# Mutating a minibinder against FliT

The target is the flagellar protein FliT from Cohnella candidum.

Target sequence: MIRSDVSVHDAFRRMIETSEAILELDLEEEEDAERLGALQARQVALRVHIERAWSSAYRNDPEIHALTEKAYESERQVNDRLKAARQMFSNHLSKIQVGSRMKNAYHHEYSQAEGYFFDRKK

Starting binder: MARSRLLKGAISELKHIFDQRYYIFFVEARSNDDDLADAIEEKRDEMEDFVEDVLENDDLDEEEEEELESVYEEFKEELEELLEELEE

Computed backbone of the complex, before any changes:
């Protein structure tokens, strides 16, 4: 929950910082995958706060415009990072499928599919 | 394993596409309502395309597919409500 006295400006700055923290994660690490969830929840709370505190006065505030554009760009970078991770993981599963006739030989797919670890990027 | 890491990644990606609506709403507030509605429709279409791609190309089981679709339908409904508010 975000305190009601946090300014819209500070909420946007915190959102950008949170996106930057997400971009520094190693999504192959289980701790970092769990941290992704916590950081995303923080971003949801920040967006709710901005929505509640938003007023038409901010439409003409150039600092808000700049913060919003930077936050949007940071969000797109996070989305691109997640897309790249999914693509790498999906490509790995495709290779496993071609190389293995026995789908789900009990838990063989766990050694590779359960990892999601193939989205390592850094 | 109903909650695979692949599913969690797909839901995270879908959530980020959906959440871009906030920036469109705030950034595009300088635009008229028609331009805002068009941008929101673009995000709805992007979510649909994403879900179709995952369902066709990623190896999710039936339960995982149902969960992804459920999340998508919830987000889609929220975007449709926003679009209705933007209509005259």
């Amino acid at each position: 929950m975000i305190r009601s006295d946090v300014s819209v400006h500070d909420a946007f700055r915190r959102m950008i910082e949170t996106s930057e923290a997400i971009l520094e994660l190693d999504l192959e690490e289980e701790e970092d995958a769990e941290r992704l969830g916590a950081l995303q929840a923080r971003q949801v709370a920040l967006r709710v706060h901005i929505e509640r505190a938003w007023s038409s006065a901010y439409r003409n505030d150039p600092e808000i415009h700049a913060l919003t554009e930077k936050a949007y760009e940071s969000e797109r970078q996070v989305n691109d990072r997640l897309k790249a991770a999914r693509q790498m993981f999906s490509n790995h599963l495709s290779k496993i499928q071609v190389g293995s006739r026995m789908k789900n030989a009990y838990h063989h797919e766990y050694s590779q599919a359960e990892g999601y670890f193939f989205d390592r990027k850094k | 394993m109903a909650r695979s890491r692949l599913l969690k990644g797909a839901i995270s990606e879908l959530k980020h596409i959906f959440d871009q609506r906030y920036y469109i709403f705030f950034v595009e507030a300088r635009s008229n309502d028609d331009d805002l509605a068009d941008a929101i429709e673009e995000k709805r279409d992007e979510m649909e395309d994403f879900v179709e791609d995952v369902l066709e190309n990623d190896d999710l089981d039936e339960e995982e597919e149902e969960e992804l679709e459920s999340v998508y339908e919830e987000f889609k409904e929220e975007l449709e409500e926003l679009l209705e508010e933007l209509e005259e």

All structures here are computed rather than measured, so read every effect on binding as a prediction.

## Round 1: S4→Y, R5→K, F50→Q, D58→R

Problem: How do these four mutations affect the starting design?

Solution: Predicted binding is reduced, so they are dropped. No reliable pose emerges. Binder F50 originally packs against target R86 and binder D58 forms a salt bridge with it, so R58 may turn attraction into repulsion, though no mutation is isolated.

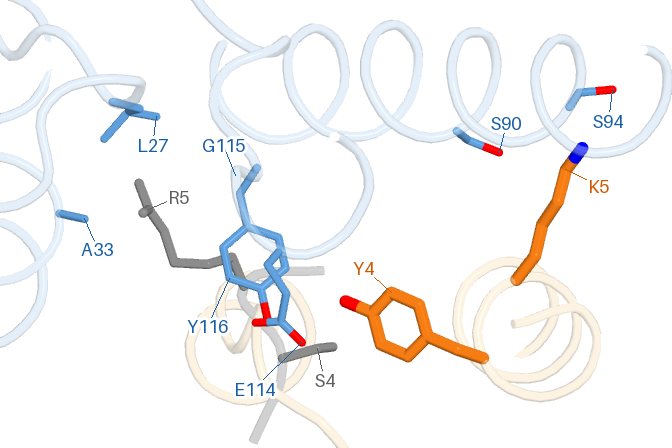
R5→K and S4→Y overlaid on the earlier pose near target L27 and S94, with old side chains gray, new ones orange and target residues blue. Each close-up shows one of several predicted models, with close polar atoms joined by dashes; the text goes by what most predictions agree on, which may be fewer bonds.

## Round 2: H16→Y, D19→N, Q20→L, F50→K

Problem: What if three mutations in helix 1 accompany F50→K?

Solution: The variant scores below the start and is discarded. Its placement is uncertain. Neutralizing binder D19 removes a salt bridge to target R47, and binder K50 could repel target R86; either might contribute.

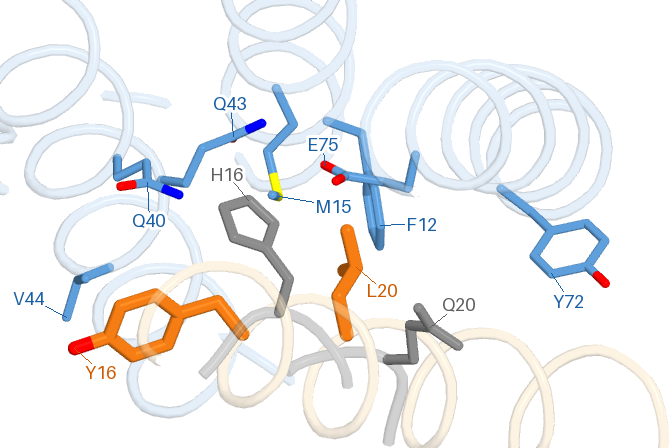
H16→Y and Q20→L beside target Q40, Y72 and E75.

## Round 3: F26→L, K43→E, E46→D, D58→E

Problem: What comes of one new leucine and three acidic replacements?

Solution: Predicted binding is essentially unchanged, and the start stays. In a shifted pose, binder L26 keeps target W54 but trades I50 and E51 for F12. Binder E58 lacks the bridge to target R86, while binder L6 and F18 gain packing that may compensate.

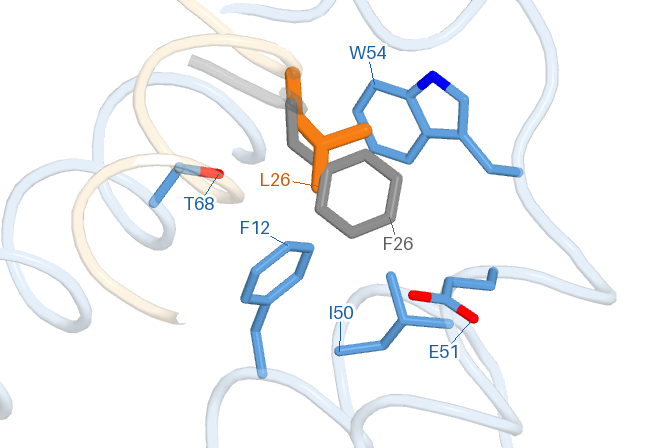
F26→L among target F12, I50, E51 and W54.

## Round 4: S4→E, H16→S

Problem: Suppose we add a charge at 4 and shrink residue 16. What follows?

Solution: The pair is expected to reduce affinity and is set aside. Binder S4 has no stable contact to lose, whereas H16 hydrogen-bonds to target Q40 and E75. Without a dependable new pose, contacts cannot assign the cause.

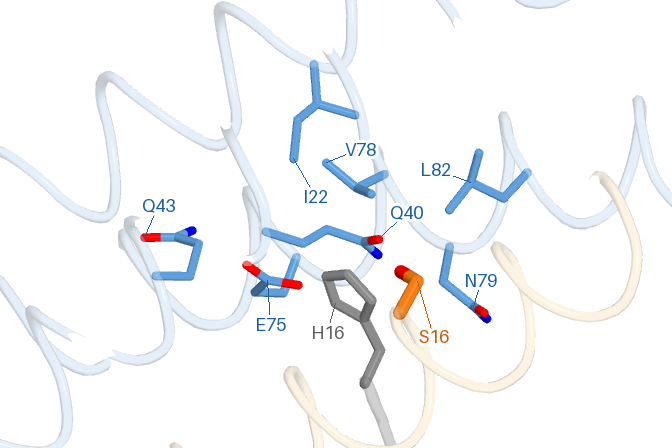
H16→S near target Q40, E75, V78 and L82.

## Round 5: H16→S

Problem: And what does H16→S do alone?

Solution: Predicted binding is improved, making this the best design so far. Binder S16 keeps a hydrogen bond to target E75 and rests against N79. The smaller side chain may let the helix resettle: binder K8 now pairs with target E34, and binder S12 meets target L36. By comparison, S4→E appears responsible for the previous loss.

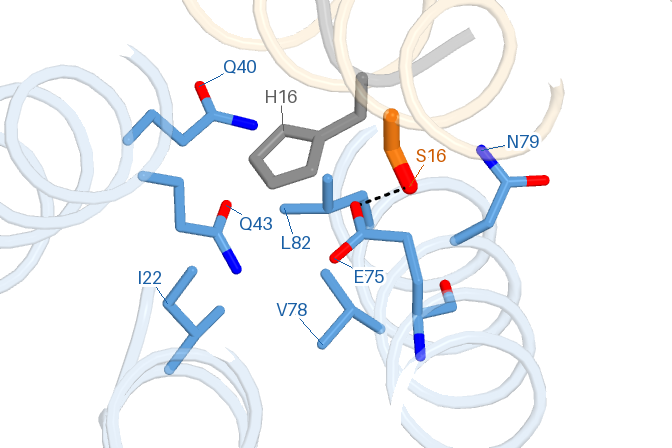
H16→S with target E75 and N79.

## Round 6: R3→Y, L6→K, K15→E, F18→Q

Problem: How does the S16 design respond to rearranged charges along helix 1?

Solution: It is predicted to bind more weakly, so the mutations are dropped. The pose moves, binder position 6 leaves target F89, and binder E15 only grazes target Q40. Lysine plausibly suits that aromatic neighbor less than leucine, but four mutations share this result.

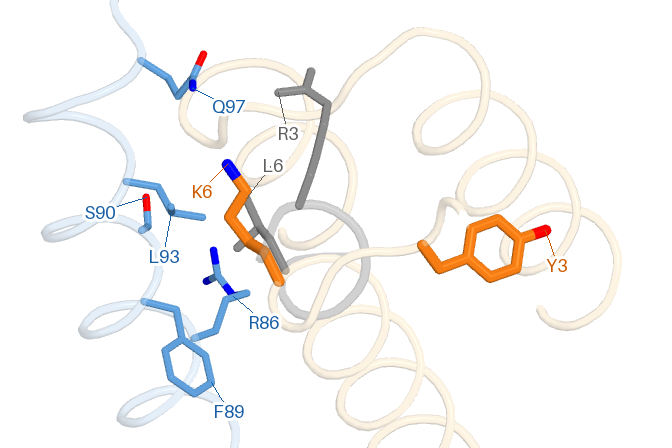
L6→K and R3→Y near target F89 and L93.

## Round 7: Y22→Q

Problem: What happens when glutamine replaces the ring at 22?

Solution: This scores below the best design so far, and Y22 stays. Binder Q22 still lies against target R47, and hydrogen-bonds to E51 instead of packing there. Neighboring binder residues even gain contacts, so the loss has no clear explanation.

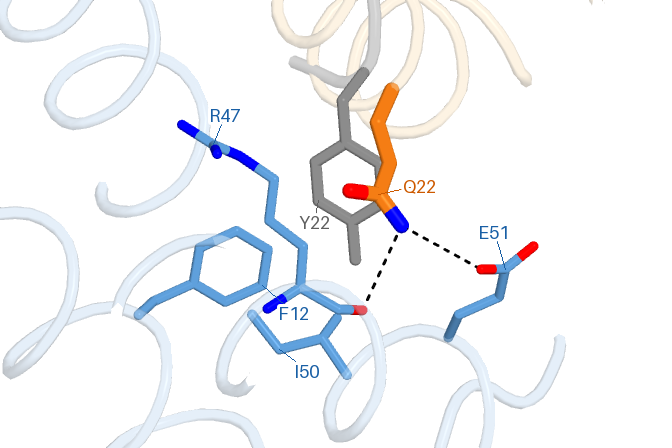
Y22→Q beside target R47 and E51.

## Round 8: E13→D, I17→N, V54→A

Problem: What follows from shortening two side chains and making another polar?

Solution: Predicted binding is sharply reduced, and none is kept. No trustworthy pose remains. Binder E13 and V54 both engage target R86 beforehand, so shortening them together may undermine that site; I17→N could also contribute.

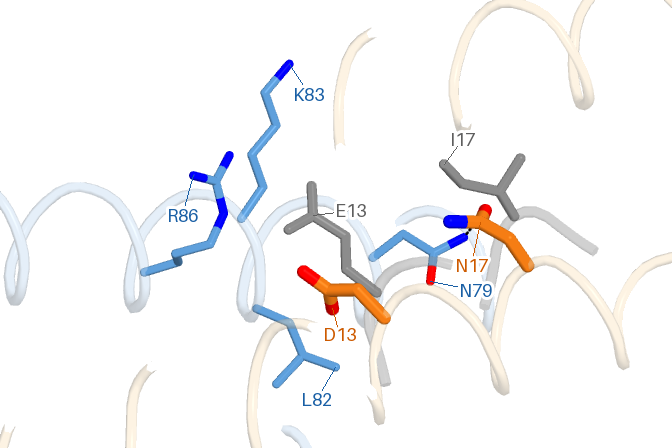
E13→D and I17→N near target N79, L82 and R86.

## Round 9: I17→L, V54→T, D59→L

Problem: How do two leucines and a threonine fare?

Solution: They are expected to reduce affinity greatly and are discarded. Binder T54 adds a hydroxyl where valine packs against target R86, while binder I17 and D59 have only marginal contacts to lose. With no settled pose, the cause remains open.

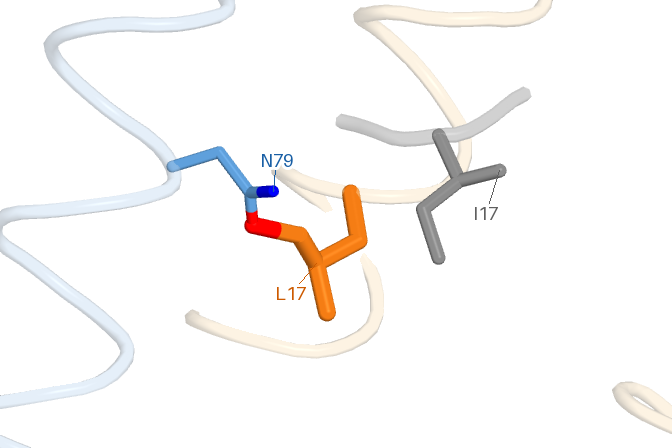
I17→L beside target N79.

## Round 10: F26→L

Problem: What does F26→L do by itself in the S16 design?

Solution: The variant scores far below the best design so far, so F26 remains. The ring lies against target W54 and T68, and leucine yields no reliable placement. Round 3 tolerates the same mutation, suggesting that its cost depends on the pose or accompanying residues.

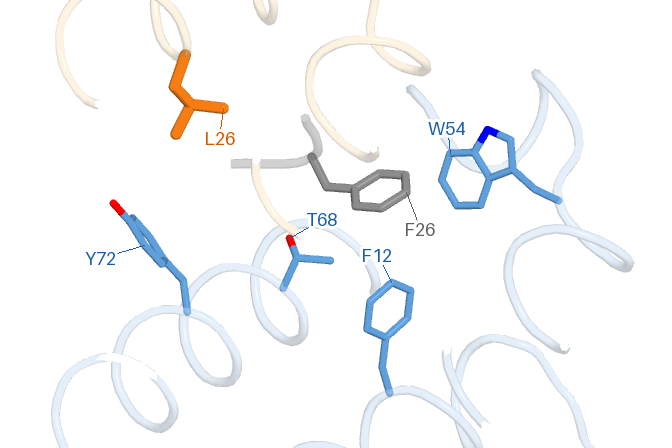
F26→L overlaid on the earlier pose near target W54 and T68.

## Round 11: L6→G

Problem: What if residue 6 has no side chain?

Solution: The binder is predicted to bind much more weakly, and L6 stays. Glycine cannot supply leucine's packing against target F89 and may also loosen the helix. The pose becomes uncertain.

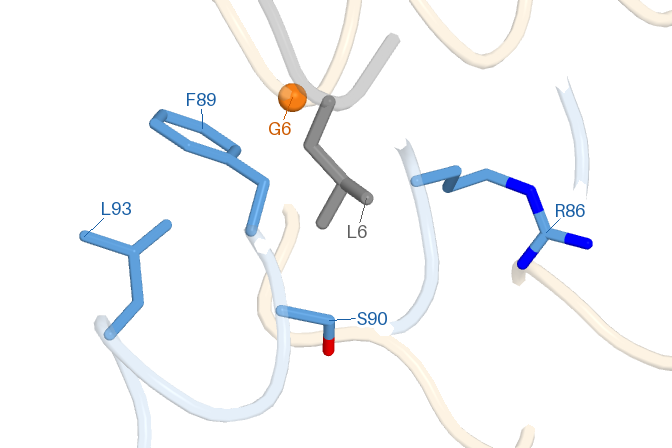
L6→G near target F89 and L93.

## Round 12: G9→V, S12→A, A29→D, D59→N

Problem: What comes of two nonpolar replacements in helix 1 and two loop mutations?

Solution: Predicted binding is greatly improved, and all four carry forward. Where glycine makes no steady contact, binder V9 nestles against target L82, A85, R86 and F89. In the shifted pose, binder A12 keeps target L36 and adds L82. The new loop residues only brush the target, so nonpolar packing is the likeliest explanation, though it is not isolated.

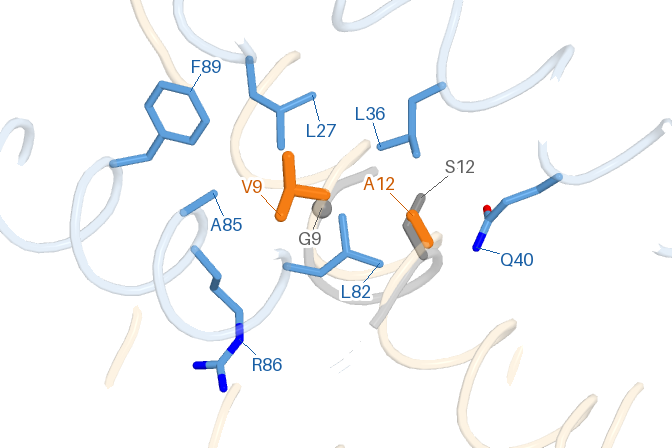
S12→A and G9→V among target L36, L82, A85 and F89.

## Round 13: V9→E

Problem: How does glutamate compare with valine at 9?

Solution: It is expected to reduce affinity severely, so V9 stays. Binder E9 retains only target F89, losing L82, A85 and R86. It forms no salt bridge with the arginine, and this largely nonpolar patch apparently accommodates a charge poorly.

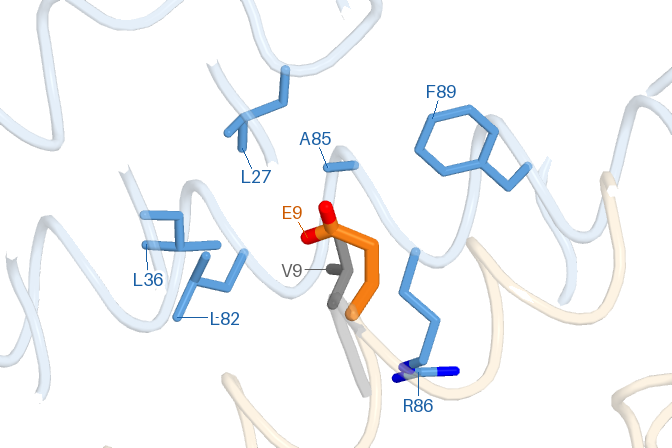
V9→E near target L82, A85, R86 and F89.

## Round 14: Y23→F

Problem: Does the hydroxyl of binder Y23 matter?

Solution: Predicted binding is about the same, and Y23 is retained. Both rings contact target M15, A71, Y72 and E75, which suggests that packing matters more here than the hydroxyl.

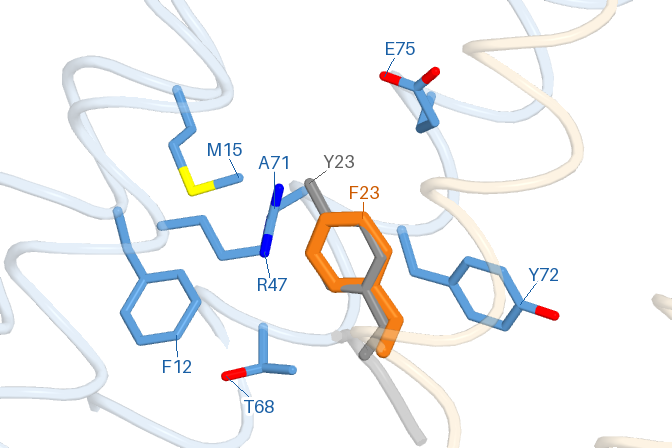
Y23→F among target M15, A71, Y72 and E75.

## Round 15: S16→H, D58→G

Problem: What if histidine returns at 16, alongside glycine at 58?

Solution: The pair scores below the best design so far and is dropped. Binder H16 packs against target E75, V78 and N79, but binder A12 loses target L82. Binder G58 gives up bonds to target R86 and S90. Either mutation could be responsible.

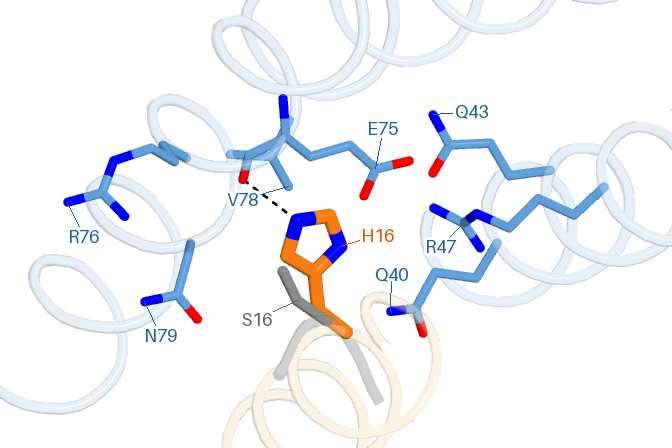
S16→H beside target E75, V78 and N79.

## Round 16: D58→Q

Problem: What does a neutral amide do at 58?

Solution: It leaves predicted binding roughly unchanged, so D58 stays. Binder Q58 still hydrogen-bonds to target S90 but loses the salt bridge to R86, which therefore seems dispensable here.

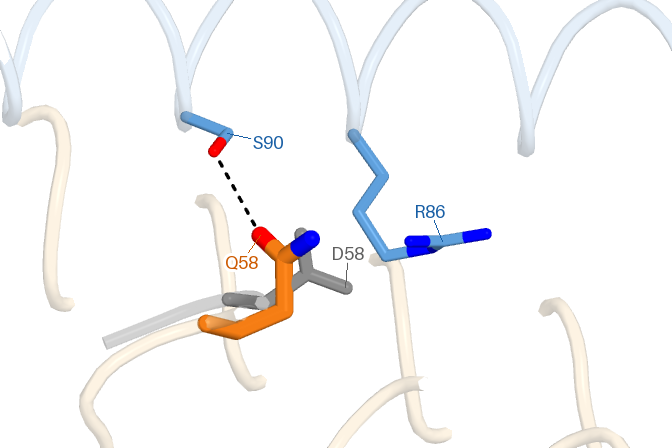
D58→Q beside target R86 and S90.

## Round 17: D19→Q, E62→D

Problem: One acid is neutralized and another shortened. What results?

Solution: The pair is expected to enhance affinity and is adopted. Binder Q19 replaces the salt bridge to target R47 with a hydrogen bond and also packs against E75. An amide may fit better between these opposite charges. Binder position 62 has no stable target contact, though its effect is not separated.

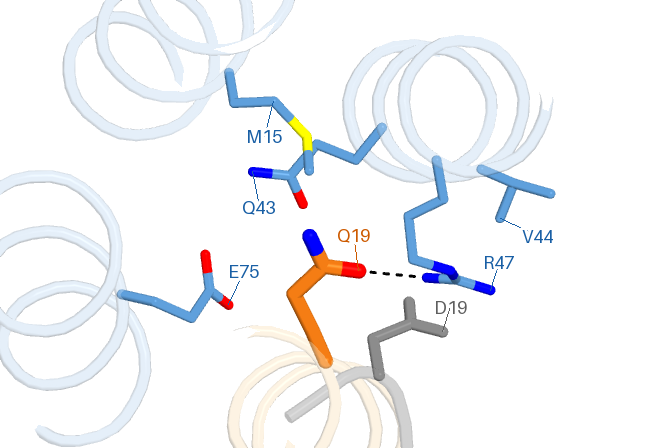
D19→Q with target R47 and E75.

## Round 18: E13→D, F18→H, Y23→M, F50→V

Problem: What happens when three aromatic residues change along with E13?

Solution: The variant scores level with the best design so far and is not adopted. Much of the interface survives, perhaps explaining why: binder D13 and V50 still engage target R86, and binder M23 keeps target M15, A71, Y72 and E75. Binder position 18 remains without a steady partner.

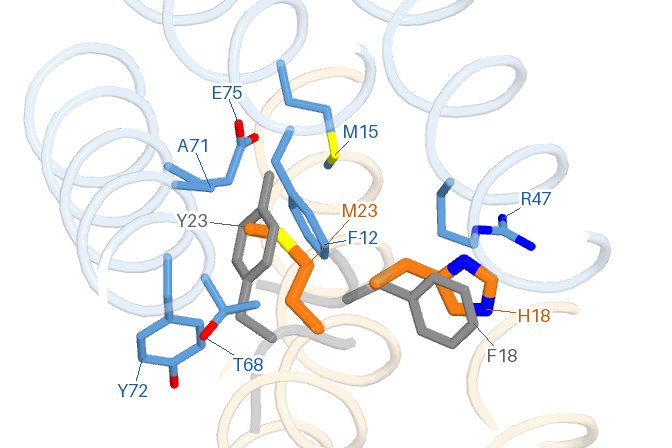
Y23→M and F18→H with target M15, R47 and Y72.

## Round 19: R5→T, F50→L, V71→I

Problem: How does one mutation in each helix play out?

Solution: The design is predicted to bind more tightly, and all three are kept. Binder T5 retains target F89 but loses E28 and A33, binder L50 merely skims target R86, and binder I71 has no lasting contact. Elsewhere, binder Q20, I24 and N57 gain target R76, Y72 and S90, respectively, while binder D58 loses its bonds. These mixed changes point to no single cause.

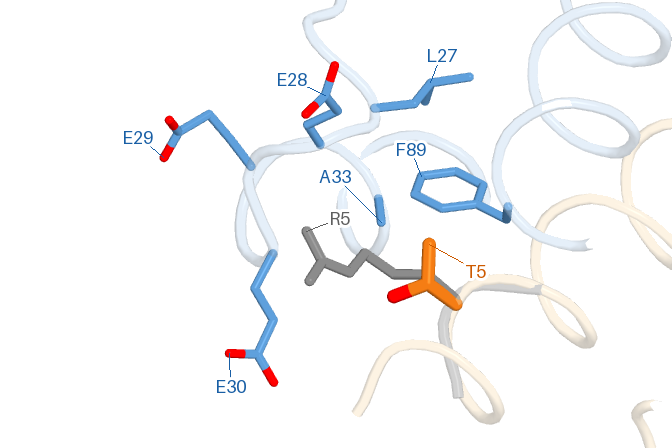
R5→T near target E28, A33 and F89.

## The resulting design

The best design overall comes from round 19 and scores far above the start. It carries R5→T, G9→V, S12→A, H16→S, D19→Q, A29→D, F50→L, D59→N, E62→D and V71→I.

Final sequence: MARSTLLKVAIAELKSIFQQRYYIFFVEDRSNDDDLADAIEEKRDEMEDLVEDVLENDNLDDEEEEELESIYEEFKEELEELLEELEE

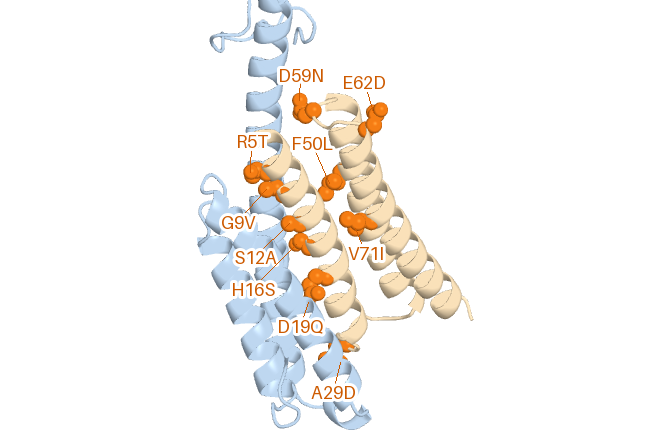
The final complex, with the target pale blue, the binder pale orange and side chains that differ from the start as orange spheres.

## What does FliT want from a binder?

The predictions favor an interface carried mainly by helix 1. Near its beginning, they favor nonpolar binder residues L6, V9 and A12 against the patch formed by target L36, L82, A85, F89 and L93. In the middle they prefer neutral polar side chains: a small serine at binder 16 facing target E75 and N79, and probably glutamine at binder 19 beside target R47.

Farther along, the models prefer tyrosine to glutamine at binder 22, and phenylalanine is the safer choice at binder 26, against target W54. Binder 23 appears to need packing bulk, accepting phenylalanine or, alongside other mutations, methionine. Binder E13 and D53 supply salt bridges to target R86, while another from binder 58 seems optional.

The predictions argue against glycine at binder 6, glutamate at 9 and probably at 4, and histidine at 16. An added hydrogen bond does not by itself promise tighter predicted binding, especially when packing is given up for it.